# Fitting a helical minibinder to the ATP synthase epsilon chain

How does a pair of helices grip a surface made of strands and loops? This site on the bacterial ATP synthase epsilon chain mixes greasy side chains with arginines, glutamates and exposed backbone. A binder has to cover the nonpolar parts without leaving polar groups cut off from both water and a partner.

The target sequence: MPEPICPTDGAEKKDLEVADNTITCRLVTPSEELLNEQVVYASVPAWDGLIGFQHGGSPLVSRLGLGKLRLDFPAEAGSGSREYLVEDGFVEMGQNELVILAERAVAAEAIVESEAKAELAEAEARIVPDDAPNKLEAVEQVTRAKERARLKLSMAQGSKSAGI

The starting minibinder, 78 residues long: SYELYIMGHNLFAEKHAELSGLFDKKMYYYNRWMAKGGFDPKLARIVQDLLEELEEISKNTANDLKDIPEARKALEAQ

Here is the predicted structure of the unmutated complex.
Amino acid sequence: MPEPICPTDGAEKKDLEVADNTITCRLVTPSEELLNEQVVYASVPAWDGLIGFQHGGSPLVSRLGLGKLRLDFPAEAGSGSREYLVEDGFVEMGQNELVILAERAVAAEAIVESEAKAELAEAEARIVPDDAPNKLEAVEQVTRAKERARLKLSMAQGSKSAGI
Amino acid sequence: SYELYIMGHNLFAEKHAELSGLFDKKMYYYNRWMAKGGFDPKLARIVQDLLEELEEISKNTANDLKDIPEARKALEAQ
């Protein structure tokens, strides 16, 4: 004959466990702090690929690359995702605090498609002379400008589709 | 507010250079540690100490950069 189960302890433990499944994420640029919130997951574009961060992750420091930062939010904050374009700097994780120091960062919803198209056209029009004194560095800067503009345009078009 | 904008960019540039130097040093010792199969406890300690230093500088930098624009907002609200 089965005995009755007491549900009281489970309810309190569930509430406490949900509160512990997050990390603090700070996104900071030279001009402002764009975000300081709890997230359940972060996908960060490091120089050598994407790195995922979640509660209980190991300590890590890496250089940022150019790419899309994706943040997934807990149920208490609406369970949505937010995306930022970030470029250059550092990412650091320790003691469940994720700090992203970015030279450039912009929220996906702040990207204007017409501005991204203009930025891409400008970057595609750049010419590096064959006899430029710092040719390799100049070509890399043009390539980066094109990649940044293409990513901005892609993110602006994605936000537009989602917002319809 | 232009002066605070320049201060933020100069602070970021200074700390980014410091972080880059420490990160390169960490990668040097990490690569040596991995070349020994991860069995050298002195190299492991060096790598750990550099990670802790990078962690501290990163968090302090984030706080310092935040304080510049917040001080500007407080002055402008008066």
């Amino acid at each position: 004959m089965p005995e009755p189960i007491c549900p009281t302890d489970g309810a309190e433990k569930k509430d406490l466990e949900v509160a512990d499944n997050t990390i603090t994420c700070r996104l900071v640029t030279p001009s402002e702090e764009l975000l300081n919130e709890q997230v359940v997951y972060a996908s960060v574009p490091a120089w050598d690929g994407l790195i995922g961060f979640q509660h209980g992750g190991s300590p890590l420091v890496s250089r940022l690359g150019l790419g899309k930062l994706r943040l997934d939010f807990p149920a208490e904050a609406g369970s949505g995702s937010r995306e930022y374009l970030v470029e250059d700097g550092f990412v650091e994780m320790g003691q469940n605090e994720l700090v992203i120091l970015a030279e450039r960062a912009v929220a996906a919803e702040a990207i204007v498609e017409s501005e991204a198209k203009a930025e891409l056209a400008e970057a595609e029009a750049r010419i590096v002379p064959d006899d430029a004194p710092n040719k390799l560095e100049a070509v890399e800067q043009v390539t980066r400008a094109k990649e940044r503009a293409r990513l901005k345009l892609s993110m602006a078009q994605g936000s537009k589709s989602a917002g319809i | 507010s232009y002066e605070l904008y320049i201060m933020g960019h100069n602070l970021f540039a200074e700390k980014h250079a410091e972080l880059s130097g420490l990160f390169d040093k960490k990668m040097y010792y990490y690569n040596r540690w991995m070349a020994k199969g991860g069995f050298d406890p002195k190299l492991a300690r060096i790598v750990q100490d550099l990670l802790e230093e990078l962690e501290e500088i990163s968090k302090n930098t984030a706080n310092d950069l935040k304080d510049i624009p917040e001080a500007r907002k407080a002055l402008e609200a008066q």

All structures and effects on binding here are computed, not measured in a laboratory. Each design makes substitutions in the running best, initially the starting binder, and is compared with it.

## Design 1: N63Y

Binder N63, on helix 2, hydrogen-bonds to target R26. With tyrosine there, predicted affinity is far lower. No reliable pose emerges, but the ring may be too long to preserve that bond.

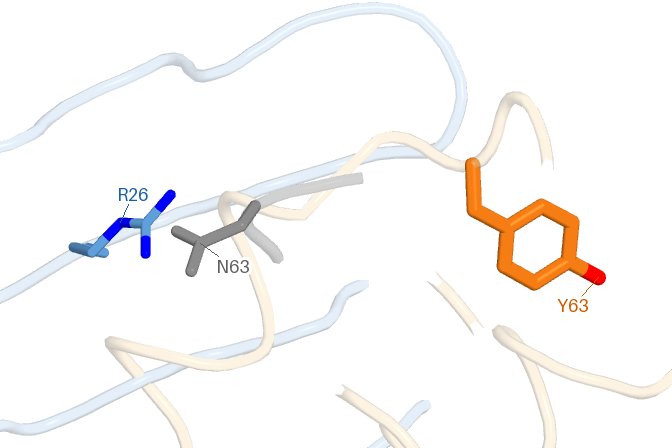
N63Y overlaid on the earlier pose near target R26, with the old side chain gray, the new one orange and target residues blue. Only one of the repeated predictions is pictured each time, with dashes for its possible hydrogen bonds; the text counts only contacts that most of the models share.

## Design 2: L51F

Binder L51, also on helix 2, rests against target V61. Computed binding goes down sharply with phenylalanine. The binder's placement is uncertain, so a poor fit for the rigid ring is only a guess.

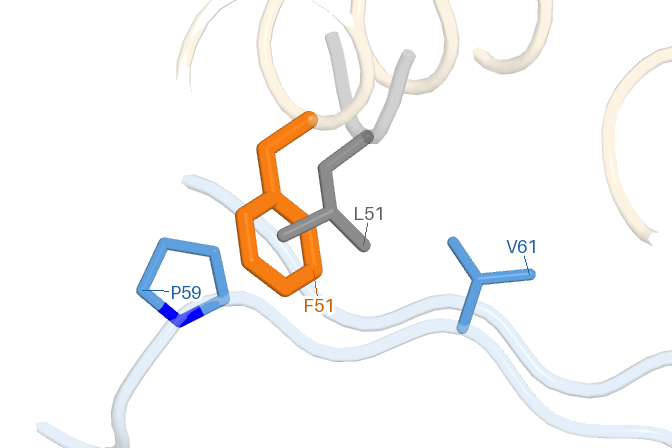
L51F overlaid on the earlier pose, beside target P59 and V61.

## Design 3: G8L+S20Y

On binder helix 1, G8 grazes target P30, and S20 makes a backbone hydrogen bond with target R63. The modelled interface deteriorates badly, leaving no trustworthy pose. Both substitutions add bulk, and either could be responsible.

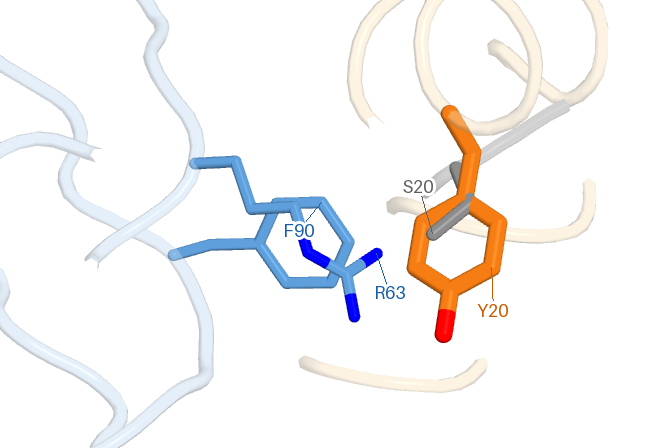
S20Y near target R63 and F90.

## Design 4: E55Q+A62M

On helix 2, binder E55 lies against the similarly charged target E92, while A62 touches target V28. Predicted affinity is much lower for this pair. Without a dependable structure, the effects of removing a charge and enlarging a small residue stay unresolved.

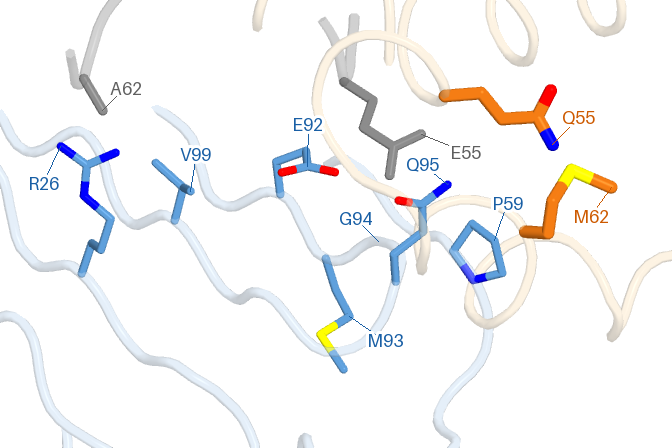
E55Q+A62M overlaid on the earlier pose, near target R26, E92 and V99.

## Design 5: Y5F+H16R

Binder Y5 brushes target S31, and H16, further along helix 1, sits against target G89 and F90. Computed binding goes down steeply, and no clear pose remains. Arginine may fit poorly where a compact ring sat, though the lost tyrosine hydroxyl could also matter.

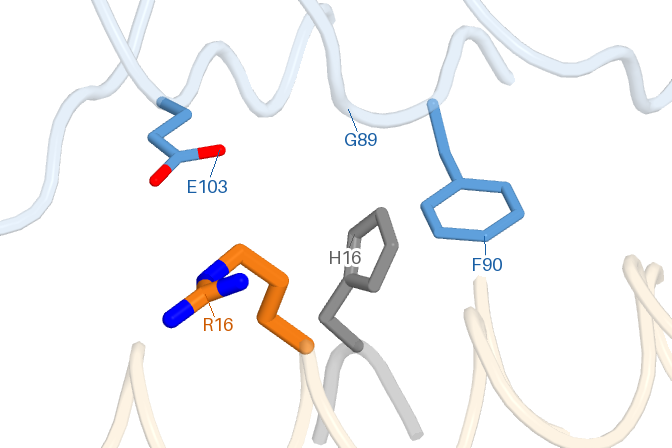
H16R beside target G89, F90 and E103.

## Design 6: E55N

This time binder E55, the neighbor of target E92, changes alone. The modelled interface deteriorates severely, with no reliable contacts to explain why. Removing an apparent repulsion is evidently not enough, and asparagine may lack the reach to pack here.

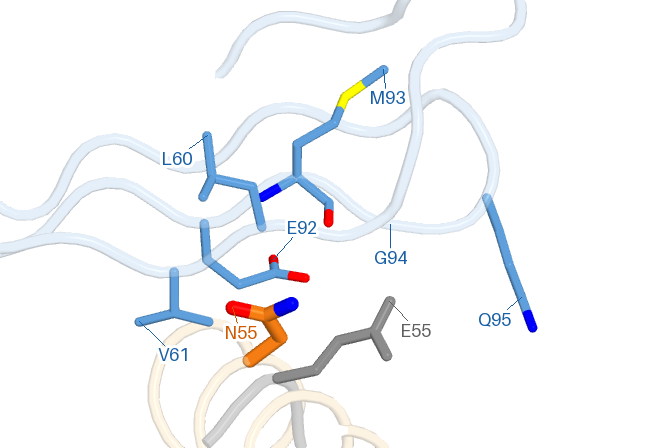
E55N overlaid on the earlier pose, near target E92, G94 and Q95.

## Design 7: F23Q+P69Y

The running best is still the start, whose F23, on helix 1, covers target V61, S62, R63 and F90. Its P69, on helix 2, skims target S31 and E32. With both replaced, predicted affinity is higher, and this becomes the running best.

Q23 retains contact with target V61 and F90 and hydrogen-bonds to the V61 backbone. Y69 settles against target S31 and E32, while binder Y5 and R72 also engage S31. Either substitution could account for the gain.

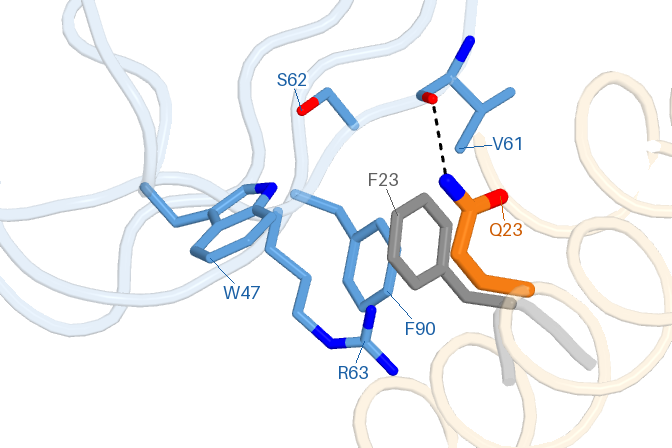
F23Q among target W47, V61, S62, R63 and F90.

## Design 8: Q23F

Binder Q23, which touches target V61 and F90, reverts to phenylalanine while Y69 stays. Computed binding goes up, giving a new running best.

The ring regains target S62 and R63, suggesting that broad packing is worth more here than glutamine's hydrogen bond. Binder H16 also gains a hydrogen bond to target E103. Only P69Y now differs from the start, so it earns the credit for the net gain.

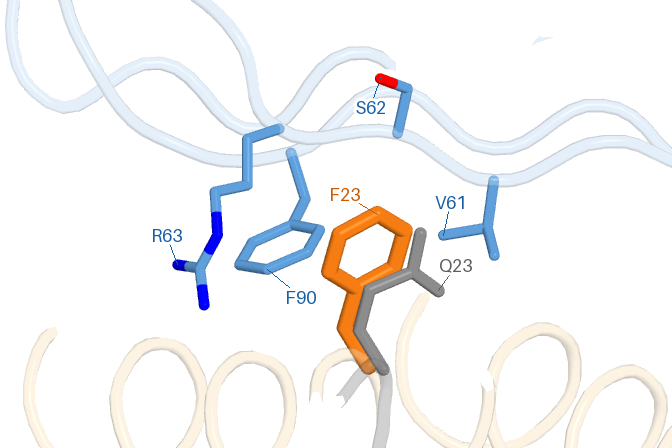
Q23F against target V61, S62, R63 and F90.

## Design 9: S58Y+A62W

Two small residues on binder helix 2 turn aromatic: S58, which touches target E92, and A62, which now has a backbone hydrogen bond with target R26. Predicted affinity is far lower.

Y58 reaches target F90, V99 and L101, among others, and W62 lies across target R26, V28 and V99. Yet binder H16 loses target E103. The rings may win local contacts by shifting the rest of the binder.

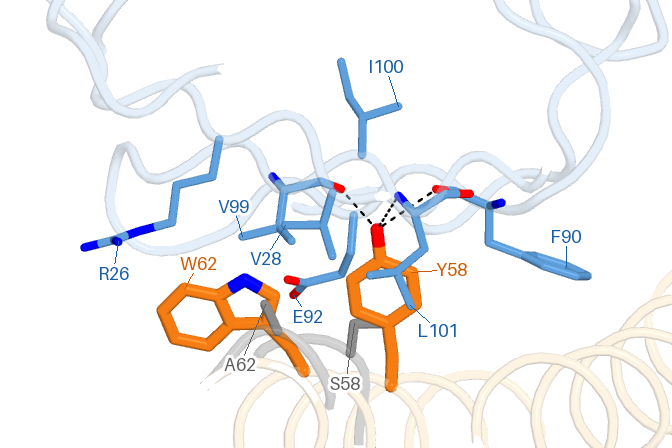
S58Y+A62W near target R26, V28, F90, E92, V99 and L101.

## Design 10: F12Y+L54M

Binder F12, on helix 1, nestles among target T29, P30 and L101 through E103, while L54, on helix 2, touches target V61. Computed binding is about unchanged, so the running best stays.

Y12 keeps most of the packing and hydrogen-bonds to the target E103 backbone, and M54 still meets V61. Binder H16 loses contacts, perhaps offsetting the new bond.

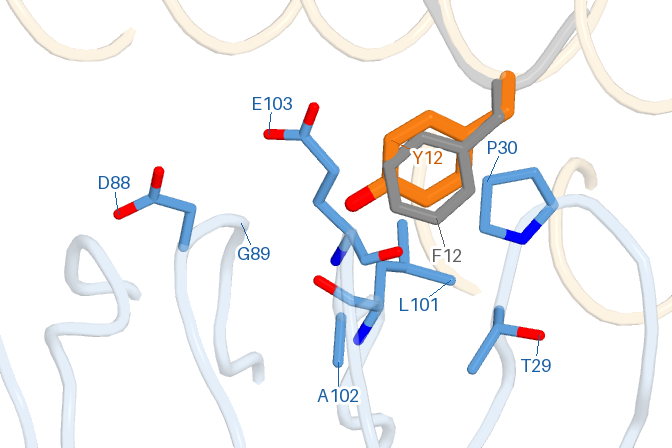
F12Y among target T29, P30, L101, A102 and E103.

## Design 11: L54V+A62L

Binder L54 shrinks beside target V61, and A62 grows beside target R26. The modelled interface deteriorates greatly.

V54 still touches V61, and L62 contacts target R26, V28 and V99, but the backbone bond is gone. So is the salt bridge from binder K59 to target E92. Bulk at 62 may displace helix 2, although valine, a poor helix former, could contribute.

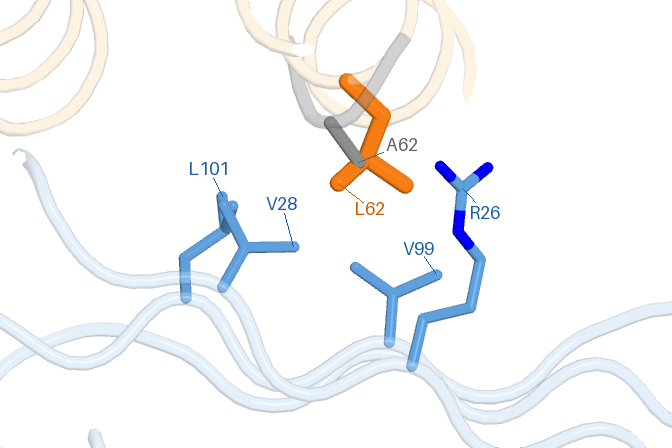
A62L beside target R26, V28, V99 and L101.

## Design 12: E55Y+A62E

In the running best, E55 touches target E92 and G94 and hydrogen-bonds to target Q95, while A62 has its backbone bond with target R26. Replacing both sends computed binding far down.

Y55 keeps only the E92 contact. E62 forms a salt bridge with R26 but also approaches the negative target E97. The new ion pair apparently cannot cover the combined costs.

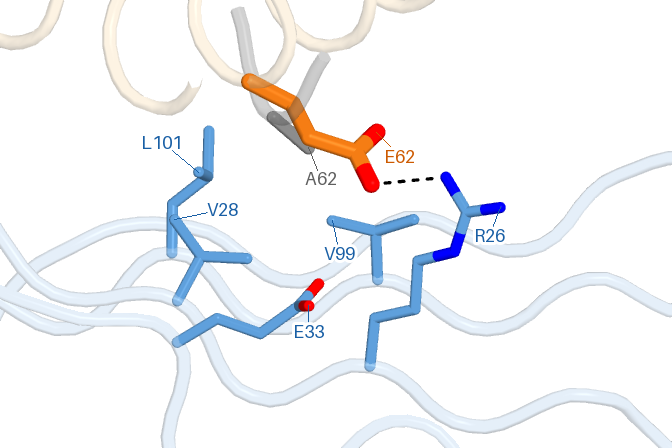
A62E near target R26, V28 and E33.

## Design 13: K26W+Y69Q

Binder K26, on helix 1, scarcely reaches target V61. Y69 spreads over target V28 and P30 through E33, hydrogen-bonding to the backbone of T29 and E32. Predicted affinity is much the same, and neither substitution is kept.

W26 finds no lasting contact. Q69 bonds to the backbone of target T29, P30 and E33, suggesting that an amide can also serve this loop.

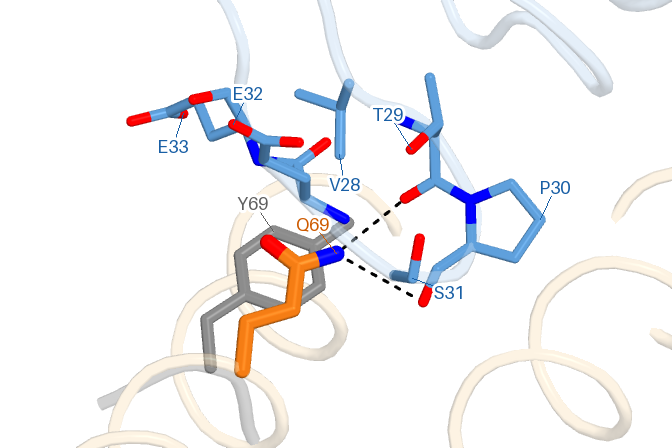
Y69Q along target V28 through E33.

## Design 14: K66Q

Binder K66, on helix 2, has only glancing contact with target R26, E33 and N36. The modelled interface holds level, and the running best keeps lysine. Q66 is similarly peripheral, which probably explains why the charge matters little.

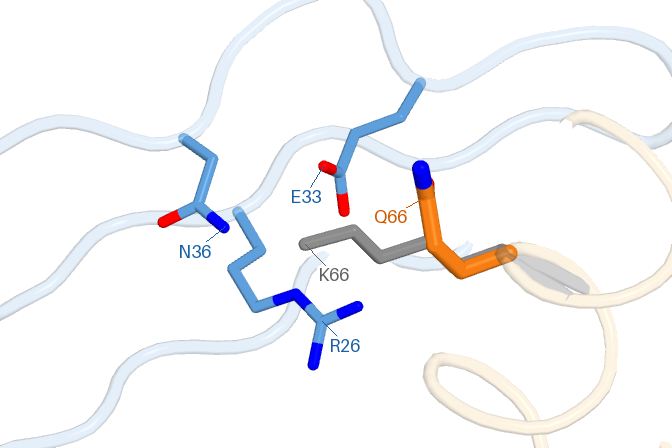
K66Q near target R26, E33 and N36.

## Design 15: L51F+N63W

Binder L51 now only grazes target V61, while N63 still hydrogen-bonds to target R26. Computed binding goes down a long way.

F51 packs against target P59, L60 and V61, but W63 loses the bond and hardly meets R26. Aromatics at each position fared badly alone, so both may contribute.

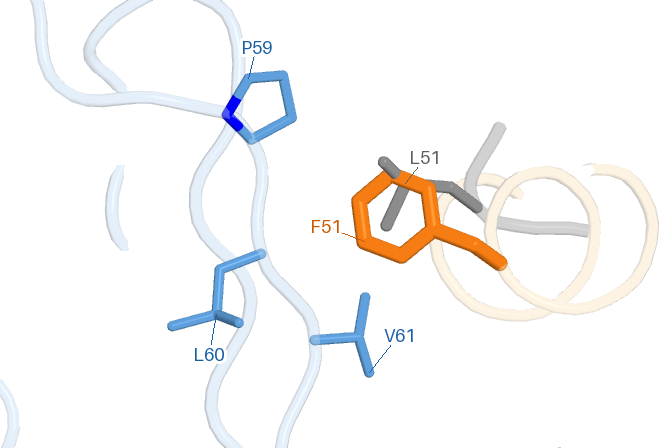
L51F beside target P59, L60 and V61.

## Design 16: T61S+L65D

On binder helix 2, T61 leans on target L101 and L65 on target V28. Predicted affinity is much lower, and the binder has no convincing placement. Both substitutions remove nonpolar surface, and burying aspartate's charge against valine would probably be costly.

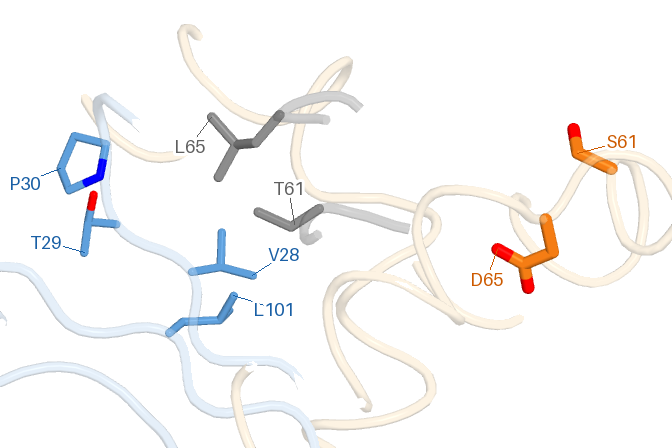
T61S+L65D overlaid on the earlier pose, near target V28 and L101.

## Design 17: E55H

Histidine replaces binder E55 beside target E92, G94 and Q95. Computed binding hardly moves, and the running best stands.

H55 hydrogen-bonds to E92 and reaches target P59 through V61, while binder F23 loses V61, so gains and losses may cancel. Histidine may offer reach that asparagine lacks, though the two were tried in different backgrounds.

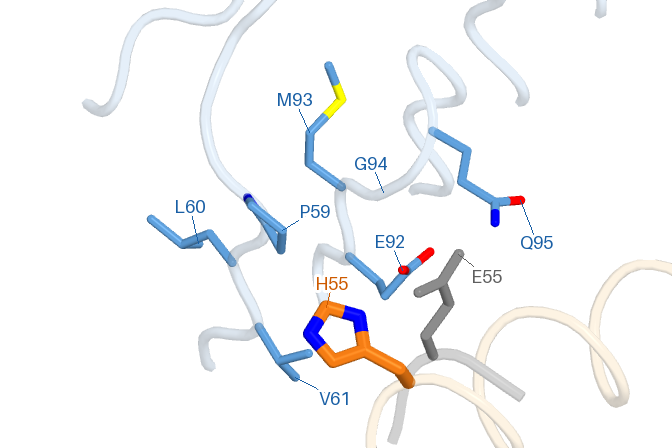
E55H near target P59, L60, V61 and E92.

## What this target wants

The best overall is design 8, the start plus P69Y, with far higher predicted affinity than the start and a confidently modelled interface.

Its sequence: SYELYIMGHNLFAEKHAELSGLFDKKMYYYNRWMAKGGFDPKLARIVQDLLEELEEISKNTANDLKDIYEARKALEAQ

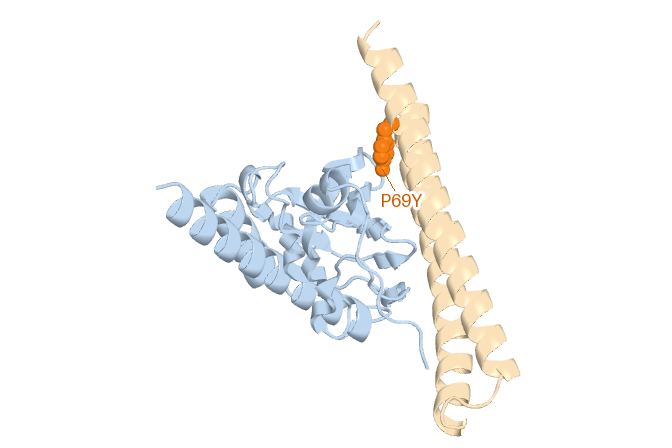
The final complex, with the target pale blue, the binder pale orange and the P69Y side chain as orange spheres.

On binder helix 1, the predictions favor aromatic rings at 12, by target P30 and L101, and at 23, by target V61 and F90. Tyrosine appears tolerated at 12, and phenylalanine beats glutamine at 23. Binder H16, L19 and S20 surround target F90, while binder D24 pairs with target R63.

On helix 2, they favor a side chain at 69 that reaches the target loop around S31 and hydrogen-bonds to nearby backbone: tyrosine, or possibly glutamine. They also favor keeping N63 for target R26, T61 and L65 for target L101 and V28, and small residues at 58 and 62, although the evidence for those last four comes from paired substitutions. Position 55 accepts glutamate or histidine, and 66 needs no charge.

The predictions argue against aromatics at 51 or 63, asparagine at 55 and, less certainly, bulk at 58 or 62 and charge at 65. An added contact is worth judging by what the rest of the interface gives up for it.